# Mutating a nanobody against the acyl carrier protein of Reyranella

Target, acyl carrier protein from Reyranella: MSIKVTEQGVREIIAGVVERVCTDDLQASEDFYDFGFDSLDHAQILMRIEEVFGVLIAEDDLDDCRSIEAIIEYAARPVGQAC

Starting nanobody, numbered sequentially like the target: QVQLQESGGGLVQAGGSLRLSCAASGGTSRIVVMAWFRQAPGKAREFAAGILLYGGQTDYEDSVKGRFTISRDNAKNTMYLQMNSLKPEDTAVYYCAAQLKPRGLHMNRPEDYDYWGKGTQVTVSS

In silico complex, binder last:
């Protein structure tokens, strides 16, 4: 069984990265910057997502991964299906 | 440096139950996956059960599915294996293992684990 990126898993990562604020009110579709995270928070979240789930987020795609939902959708994309 | 300590092994009759515990200490905030592997005499070490510590996703080897349940208590940095309906073929040394950094998309490869406990003996008599 392969490891999958789940909302609960992403929420647990965010809570561990941004300990200085309570994130219980962060909606899954909410843009991280609208919620009040800064660029360091965003980068640390994405690095931890890659570490925990083994997801590779391309440098050109970082700005597309600005919410919980966006990260899950990004991780669900087929990795360049190769034969 | 992560240290893993198993407990709860012992001798039990077939059909019985045991609960194994694995307490993790040192650098534990970096642990991503914890798992139980087992090794019967003269056999290769094999995966029994694993749990992702972010989101709680679990995996089980087919021969234990429905009988074993892996769980965790994040507040105590402790993982448990509830083993029900035990059979003589479950006799093995059970090892707790931890990954700090995933090396793949699966929990069942022993080469992906960074730290190992010393093991606890489980013996199931007929």
């Amino acid at each position: 069984m392969s490891i999958k990126v789940t909302e609960q898993g992403v929420r647990e990562i965010i809570a561990g990265v941004v300990e200085r604020v309570c994130t219980d009110d962060l909606q899954a579709s909410e843009d991280f910057y609208d919620f009040g995270f800064d660029s360091l928070d965003h980068a640390q979240i994405l690095m931890r997502i890659e570490e925990v789930f083994g997801v590779l987020i391309a440098e050109d795609d970082l700005d597309d991964c600005r919410s919980i939902e966006a990260i899950i959708e990004y991780a669900a994309r087929p990795v360049g299906q190769a034969c | 440096q992560v240290q893993l300590q198993e407990s709860g092994g012992g001798l039990v009759q077939a059909g019985g139950s045991l609960r194994l515990s694995c307490a993790a200490s040192g650098g534990t905030s970096r642990i991503v996956v914890m798992a139980w592997f087992r090794q019967a005499p003269g056999k290769a070490r094999e995966f029994a059960a694993g749990i992702l510590l972010y989101g709680g996703q679990t995996d089980y080897e087919d021969s234990v599915k429905g009988r074993f349940t892996i769980s965790r208590d994040n507040a105590k940095n402790t993982m448990y294996l509830q083993m029900n309906s035990l059979k003589p073929e479950d006799t093995a040394v059970y090892y707790c293992a931890a990954q700090l950094k995933p090396r793949g998309l699966h929990m069942n490869r022993p080469e992906d684990y960074d730290y190992w406990g010393k093991g606890t003996q489980v013996t199931v008599s007929s």

All structures here were modeled, so every effect on binding is a prediction rather than a measurement.

## Y54A+G55M+M107I

For the Y54A+G55M+M107I mutant, predicted binding to the target deteriorated, and no reliable complex emerged. In the nanobody's CDR2, Y54 had packed against target E12, I13 and V52 and hydrogen-bonded to target R48, while the G55 backbone bonded to target E12. In CDR3, M107 had rested on target I3. Losing the ring and crowding the glycine site were both plausible causes.

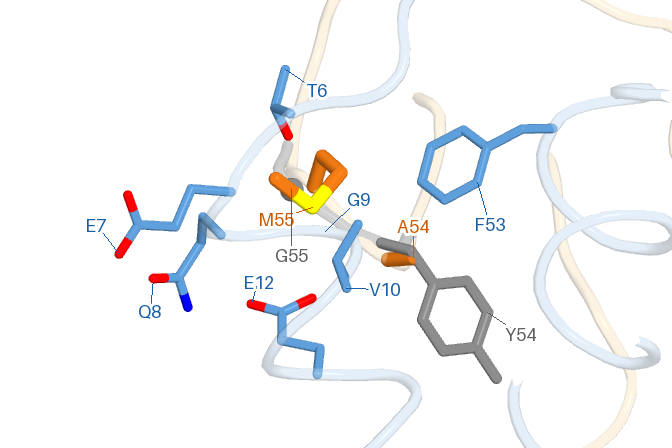
Y54A and G55M overlaid on the parent's pose near target G9, E12 and F53, with old side chains gray, new ones orange and target residues blue. The close-ups each come from a single predicted structure, whose polar contacts are dashed; some don't hold up in repeat predictions, and the text doesn't count them.

## R30E+G55S+P102E

With R30E+G55S+P102E, the nanobody was predicted to bind less tightly and could not be placed with confidence. R30 in CDR1 had formed a salt bridge with target E51, despite lying near the positive target R48. Glutamate there may have repelled E51, while P102E put a charge where CDR3 had touched nonpolar target V52.

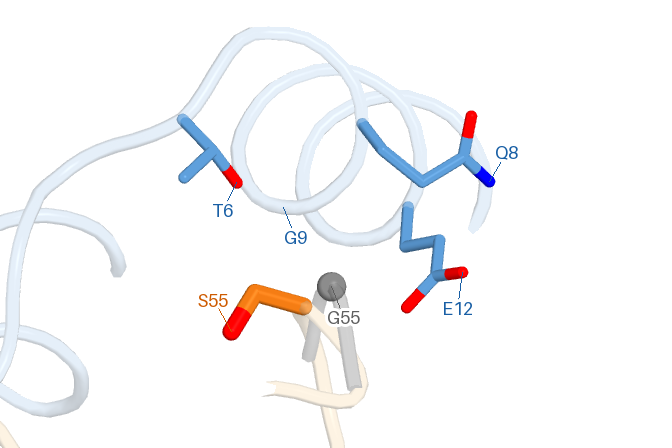
G55S overlaid on the parent's pose near target T6, G9 and E12.

## G55Y+K101P+L105D

Per the model, G55Y+K101P+L105D probably impaired recognition, leaving the binding geometry uncertain. In CDR3, K101 had only grazed target E51, but L105 had shared a backbone hydrogen bond with target I3. Proline could have reshaped that loop, and tyrosine may have been too large to replace G55.

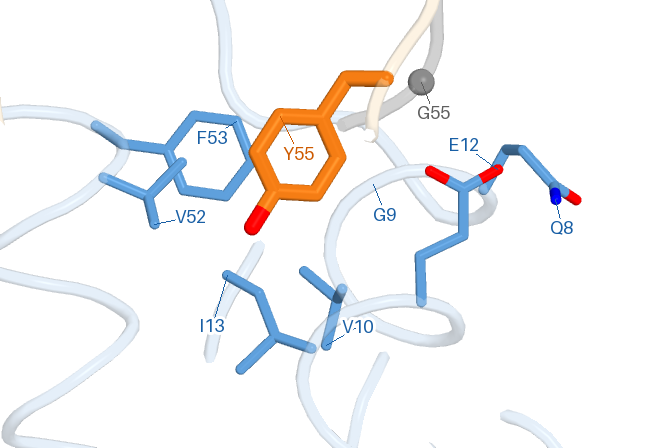
G55Y overlaid on the parent's pose near target G9, E12 and I13.

## G55N+D59E

For predicted binding, G55N+D59E was detrimental, with no dependable pose. D59 in CDR2 had packed against target M1, and glutamate merely lengthened it while keeping the charge. That made G55 the likelier culprit: glycine permits close backbone approaches that other residues obstruct.

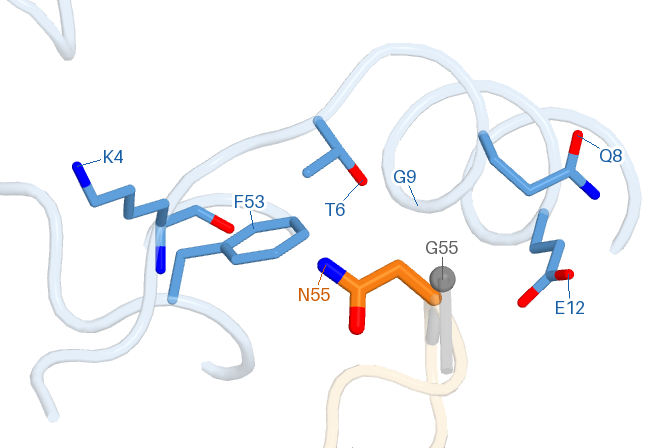
G55N overlaid on the parent's pose near target T6, G9 and E12.

## L52F+G55R+L105I

For the L52F+G55R+L105I mutant, computed binding weakened, and the model found no convincing arrangement. L52 in CDR2 had lain against target I3 and F53. Its replacement and that of L105 both stayed hydrophobic, whereas arginine put a long, charged chain at nanobody position 55. Suspicion again fell on the lost glycine, although no mutant isolated it.

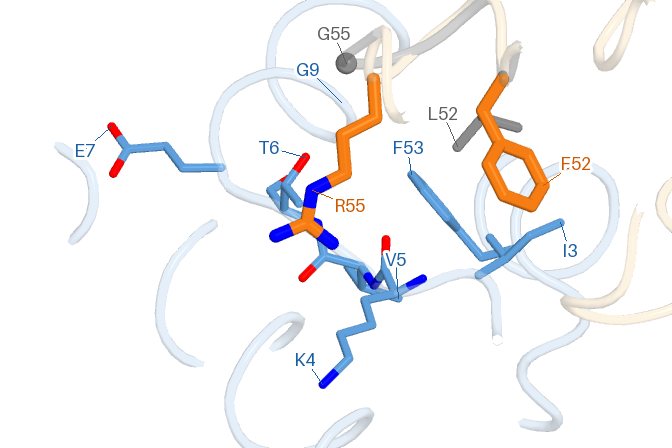
G55R and L52F overlaid on the parent's pose near target I3, T6 and F53.

## S29G+Y54F+L105W

With S29G+Y54F+L105W, the nanobody was expected to bind about as tightly, so the parent sequence stayed. CDR1 position 29 only brushed target R48 before and after. Nanobody F54 kept the ring's packing but lacked the hydroxyl that bonded to R48. W105 traded the backbone bond with target I3 for packing on target I3, V52, F53 and G54, and nanobody H106 lost its bond to target M1. Gains and losses may have cancelled.

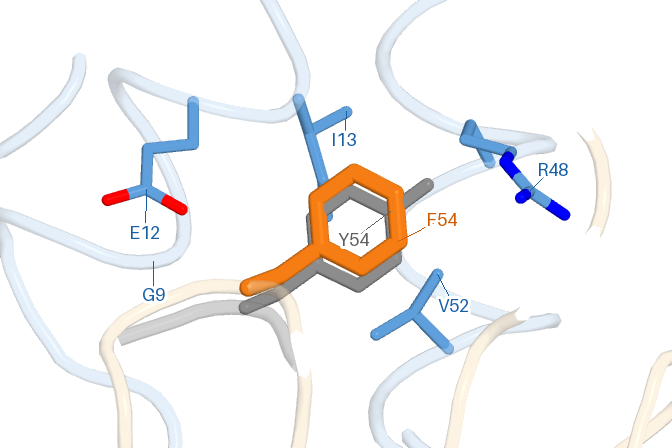
Y54F beside target E12, I13, R48 and V52.

## Y54F+L105P

Per the model, Y54F+L105P probably enhanced recognition, and this mutant became the parent sequence. Nanobody F54 again kept its packing without bonding to target R48. P105 preserved the backbone bond to target I3 and added packing on target S2, while nanobody D59 gained a hydrogen bond to the target M1 backbone. Proline restricts backbone motion, so it may have steadied CDR3 against the target's N-terminal segment.

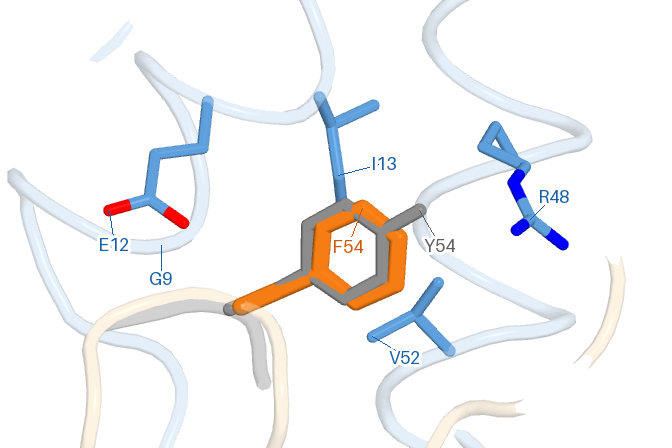
Y54F with target G9, E12, I13, R48 and V52.

## K101R+H106E

For predicted binding, K101R+H106E was neutral, and neither mutation was kept. Arginine, like lysine, made only glancing contact with target E51. Nanobody H106 had packed on target S2, whereas E106 hydrogen-bonded to S2 and the target M1 backbone. A carboxylate suited these polar groups, but exposed hydrogen bonds compete with water, which may explain the lack of gain.

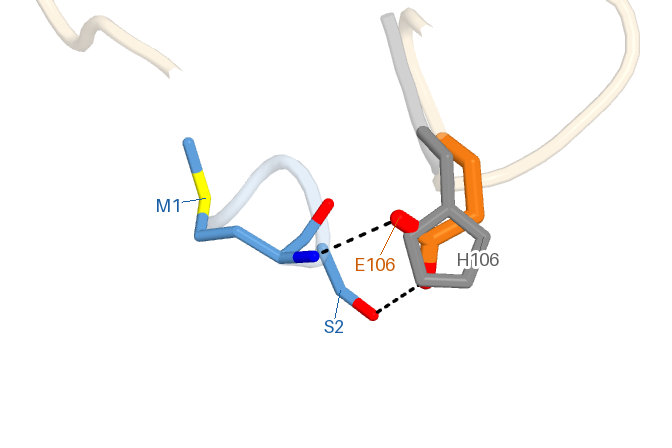
H106E beside target M1 and S2.

## F54W+D59K+G104D

For the F54W+D59K+G104D mutant, modeled binding deteriorated sharply, with no trustworthy complex. Tryptophan may have overfilled the site against target E12, I13 and V52. D59K reversed the charge of a side chain that had bonded to the target M1 backbone. G104 had made no consistent contact, though its flexibility could have mattered to CDR3.

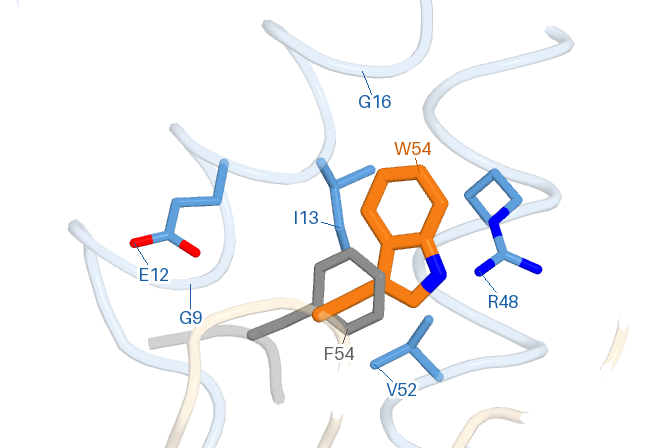
F54W near target E12, I13, R48 and V52.

## L53K+K101H

With L53K+K101H, the nanobody was predicted to bind far less tightly, and its placement became uncertain. L53 in CDR2 had scarcely reached target E12, and K101 had scarcely reached target E51. Such slight contacts did not explain so large a loss.

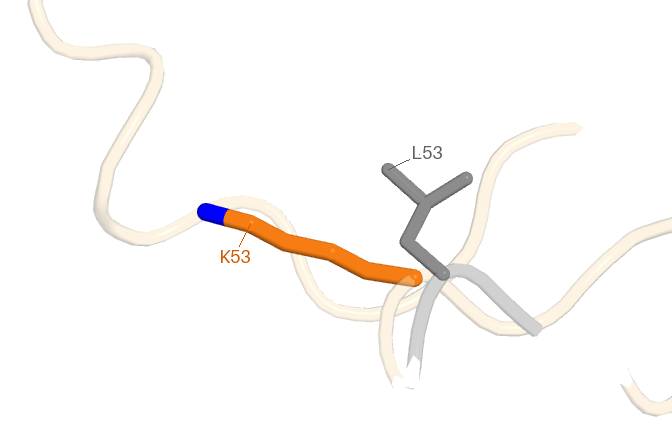
L53K, with no target residue near enough to be drawn.

## R30N+V32R+L52P

Per the model, R30N+V32R+L52P probably impaired recognition severely, yielding no credible pose. R30N removed the charge that had paired with target E51. V32R put a bulky cation where CDR1 had packed on target V52, and L52P replaced the leucine covering target I3 and F53 with a residue liable to distort the backbone. Any of these could have disrupted the fit.

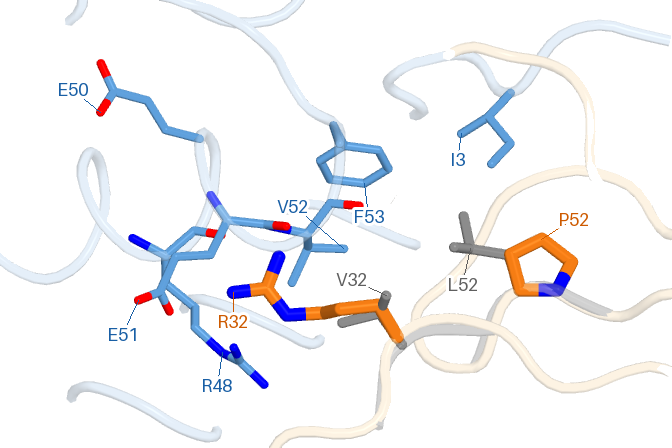
L52P and V32R overlaid on the parent's pose near target I3, V52 and F53.

## L52F+F54Y+P105L

For predicted binding, L52F+F54Y+P105L was detrimental. Nanobody F52 added target V52 to its packing, and Y54 recovered the bond to target R48. However, L105 touched target S2 without the backbone bond to target I3. Nanobody Q57, D59 and H106 also lost, respectively, packing on target T6, the bond to M1 and packing on S2. A looser hold on the target's N-terminal segment seemed to outweigh the gains.

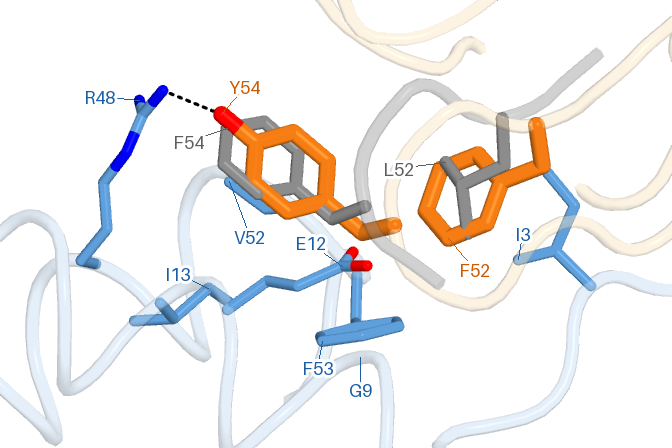
F54Y and L52F near target I3, E12, R48, V52 and F53.

## L52V+G55V+P102V

For the L52V+G55V+P102V mutant, computed binding fell steeply, and no pose was well supported. Valine shortened the nanobody's reach toward target I3 and F53, added branching where G55 had bonded to target E12, and removed the proline lying on target V52. Hydrophobicity apparently could not substitute for shape.

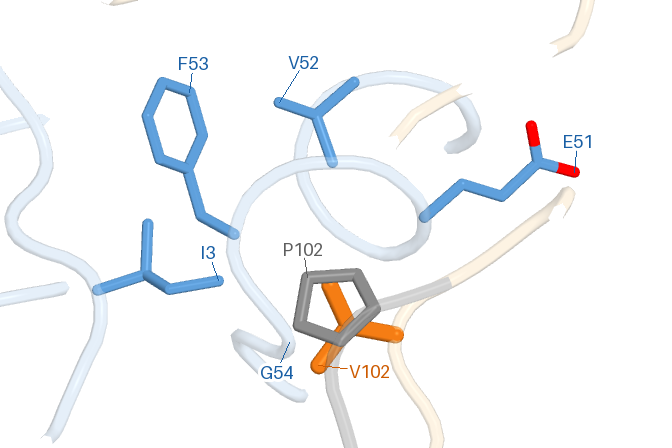
P102V near target I3, E51, V52 and F53.

## R30G+P102W

With R30G+P102W, the nanobody was predicted to bind less tightly. W102 extended its packing from target V52 to I3 and F53 and formed a backbone bond with target E51, but G30 lost the salt bridge to E51. Nanobody Q57 shifted from target T6 to I3, while D59 and P105 lost their bonds to target M1 and I3. The large ring may have gained contact by displacing its neighbors, though R30G could equally have been responsible.

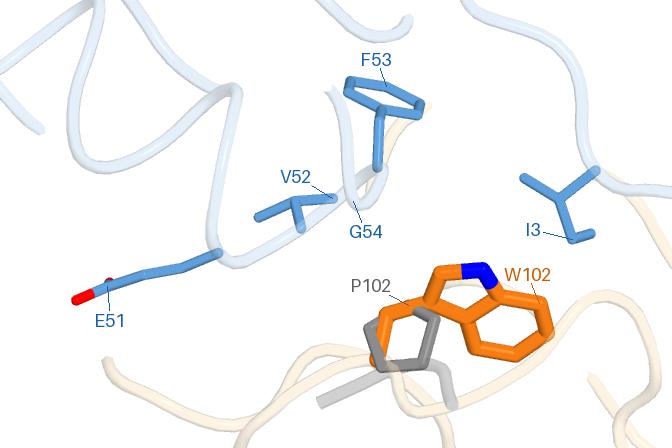
P102W beside target I3, E51, V52 and F53.

## V32Y+T58L

Per the model, V32Y+T58L probably impaired recognition greatly, leaving no reliable complex. T58 in CDR2 had been at the fringe of target M1, whereas V32 had packed directly on target V52. As with the earlier arginine, a large side chain at nanobody position 32 may not have fitted.

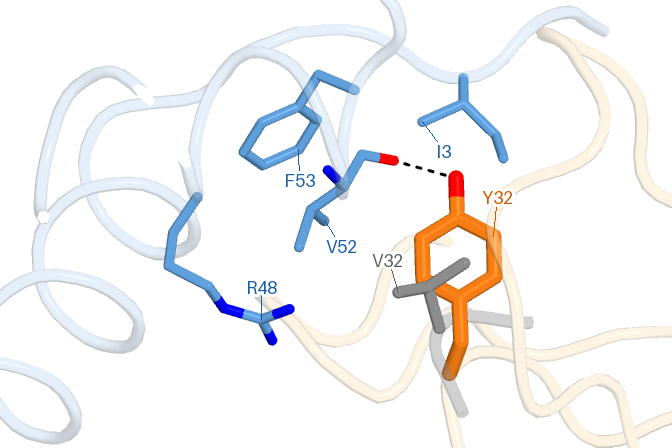
V32Y near target I3, R48, V52 and F53.

## L52Y+F54K

For predicted binding, L52Y+F54K was strongly detrimental, and the model could not settle on a pose. The nanobody's leucine and phenylalanine had together covered target I3, I13, V52 and F53. Bringing a hydroxyl and a charged amine to this nonpolar surface probably carried a cost for stripping away their water.

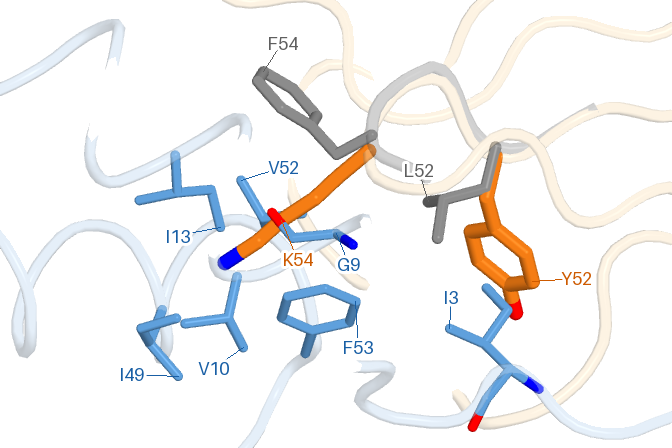
F54K and L52Y overlaid on the parent's pose near target I3, I13, V52 and F53.

## F54Y+P102Q+H106E

For the F54Y+P102Q+H106E mutant, predicted binding improved greatly, making it the new parent sequence. Nanobody Y54 regained the bond to target R48, and E106 bonded to target M1 and S2. Where proline had packed only on target V52, Q102 also reached I3 and F53 and made a backbone bond with target E51. Nanobody K101 now packed on E51, although Q57 left target T6.

Unlike proline, glutamine has a backbone NH available for bonding. It matched tryptophan's contacts with less bulk, and the bonds made by nanobody D59 and P105 survived. Still, no single mutation could be credited, and the other two had previously appeared in mutants that brought no gain.

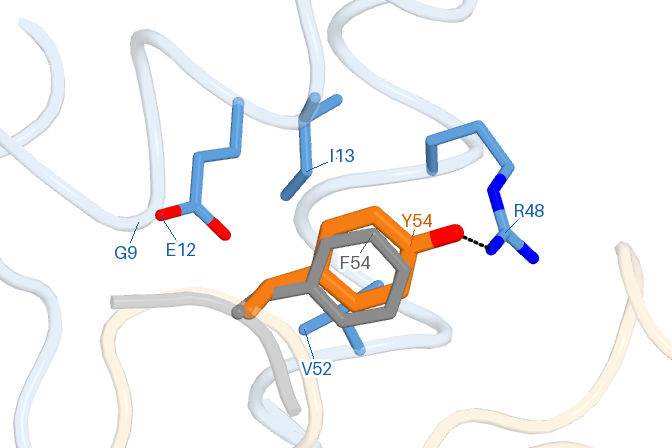
F54Y beside target E12, I13, R48 and V52.

## Y54M+G104F

With Y54M+G104F, the nanobody was expected to bind much less tightly. M54 still packed on target E12, I13 and V52 but could not bond to R48. F104, like glycine, only skimmed target F53 and G54. Nanobody Q102 gained a bond to the target V52 backbone but lost its packing on I3 and V52, and P105 lost its packing on target S2. Phenylalanine had been tolerated at nanobody position 54, so the missing ring or a disturbed CDR3 seemed likelier causes than the missing hydroxyl alone.

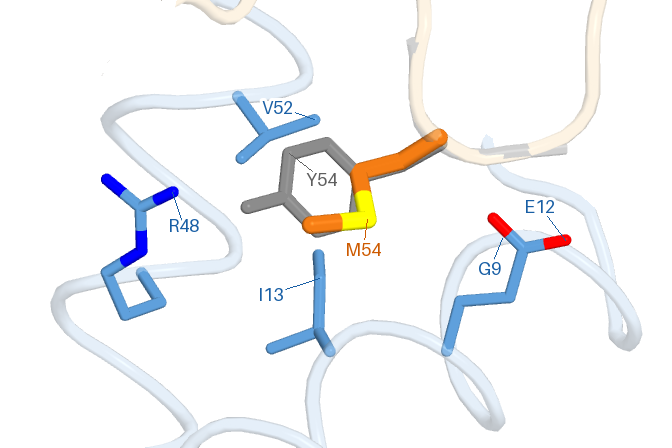
Y54M beside target E12, I13, R48 and V52.

## V32W+Q102N+G104Q

Per the model, V32W+Q102N+G104Q probably impaired recognition severely, with no convincing complex. Tryptophan again enlarged the nanobody residue facing target V52. Asparagine may have been too short to reproduce the packing of Q102 on target I3, V52 and F53, and replacing G104 may have strained CDR3.

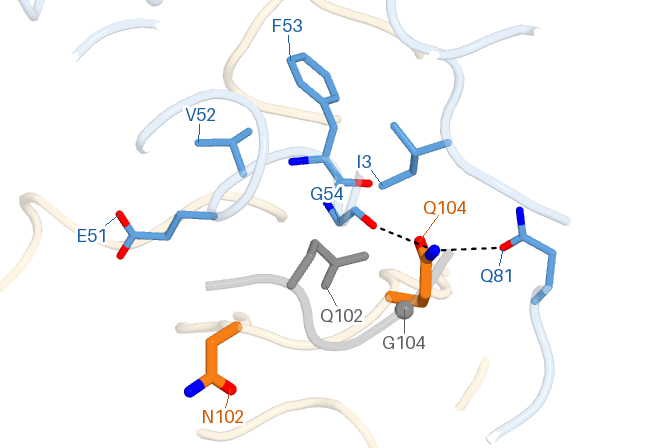
Q102N and G104Q near target I3, E51, V52, F53 and G54.

## The final sequence and what the target favored

The best design carried P102Q+L105P+H106E, with tyrosine restored at position 54. It was predicted to bind far better than the starting nanobody, though its modeled interface was only moderately confident.

Final nanobody: QVQLQESGGGLVQAGGSLRLSCAASGGTSRIVVMAWFRQAPGKAREFAAGILLYGGQTDYEDSVKGRFTISRDNAKNTMYLQMNSLKPEDTAVYYCAAQLKQRGPEMNRPEDYDYWGKGTQVTVSS

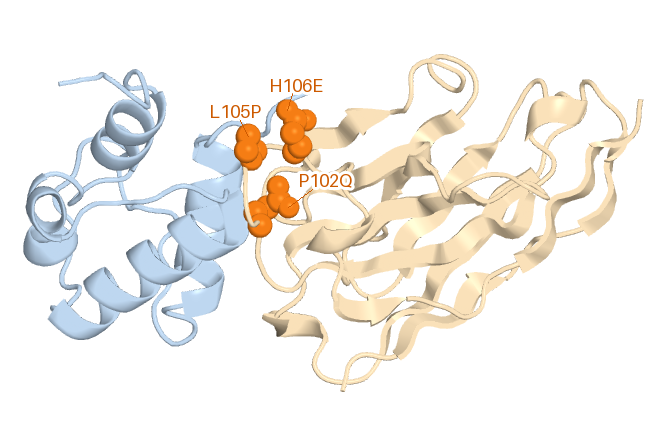
The final complex, with the target pale blue, the nanobody pale orange and side chains differing from the start shown as orange spheres.

The predictions favored closely fitted cover for the target's nonpolar I3, I13, V52 and F53. The nanobody supplied it through a compact V32, aliphatic L52 and M107, a tyrosine or phenylalanine ring at 54, and the slender Q102, whose backbone also bonded to target E51.

Polar contacts surrounded this patch. Target E12 paired with the nanobody's G55 backbone and framework R72, and target R48 with the Y54 hydroxyl. The target's N-terminal segment, M1 to K4, was held by hydrogen bonds from nanobody Q57, the acidic D59 and E106, and the backbone of P105.

The predictions disfavored replacing nanobody G55 or G104, enlarging V32, removing the ring at 54, and bringing charges onto the nonpolar patch. Because those mutations always came with others, each warning remained an inference. Overall, the models favored added packing that left the hydrogen bonds to the target's N-terminal segment in place.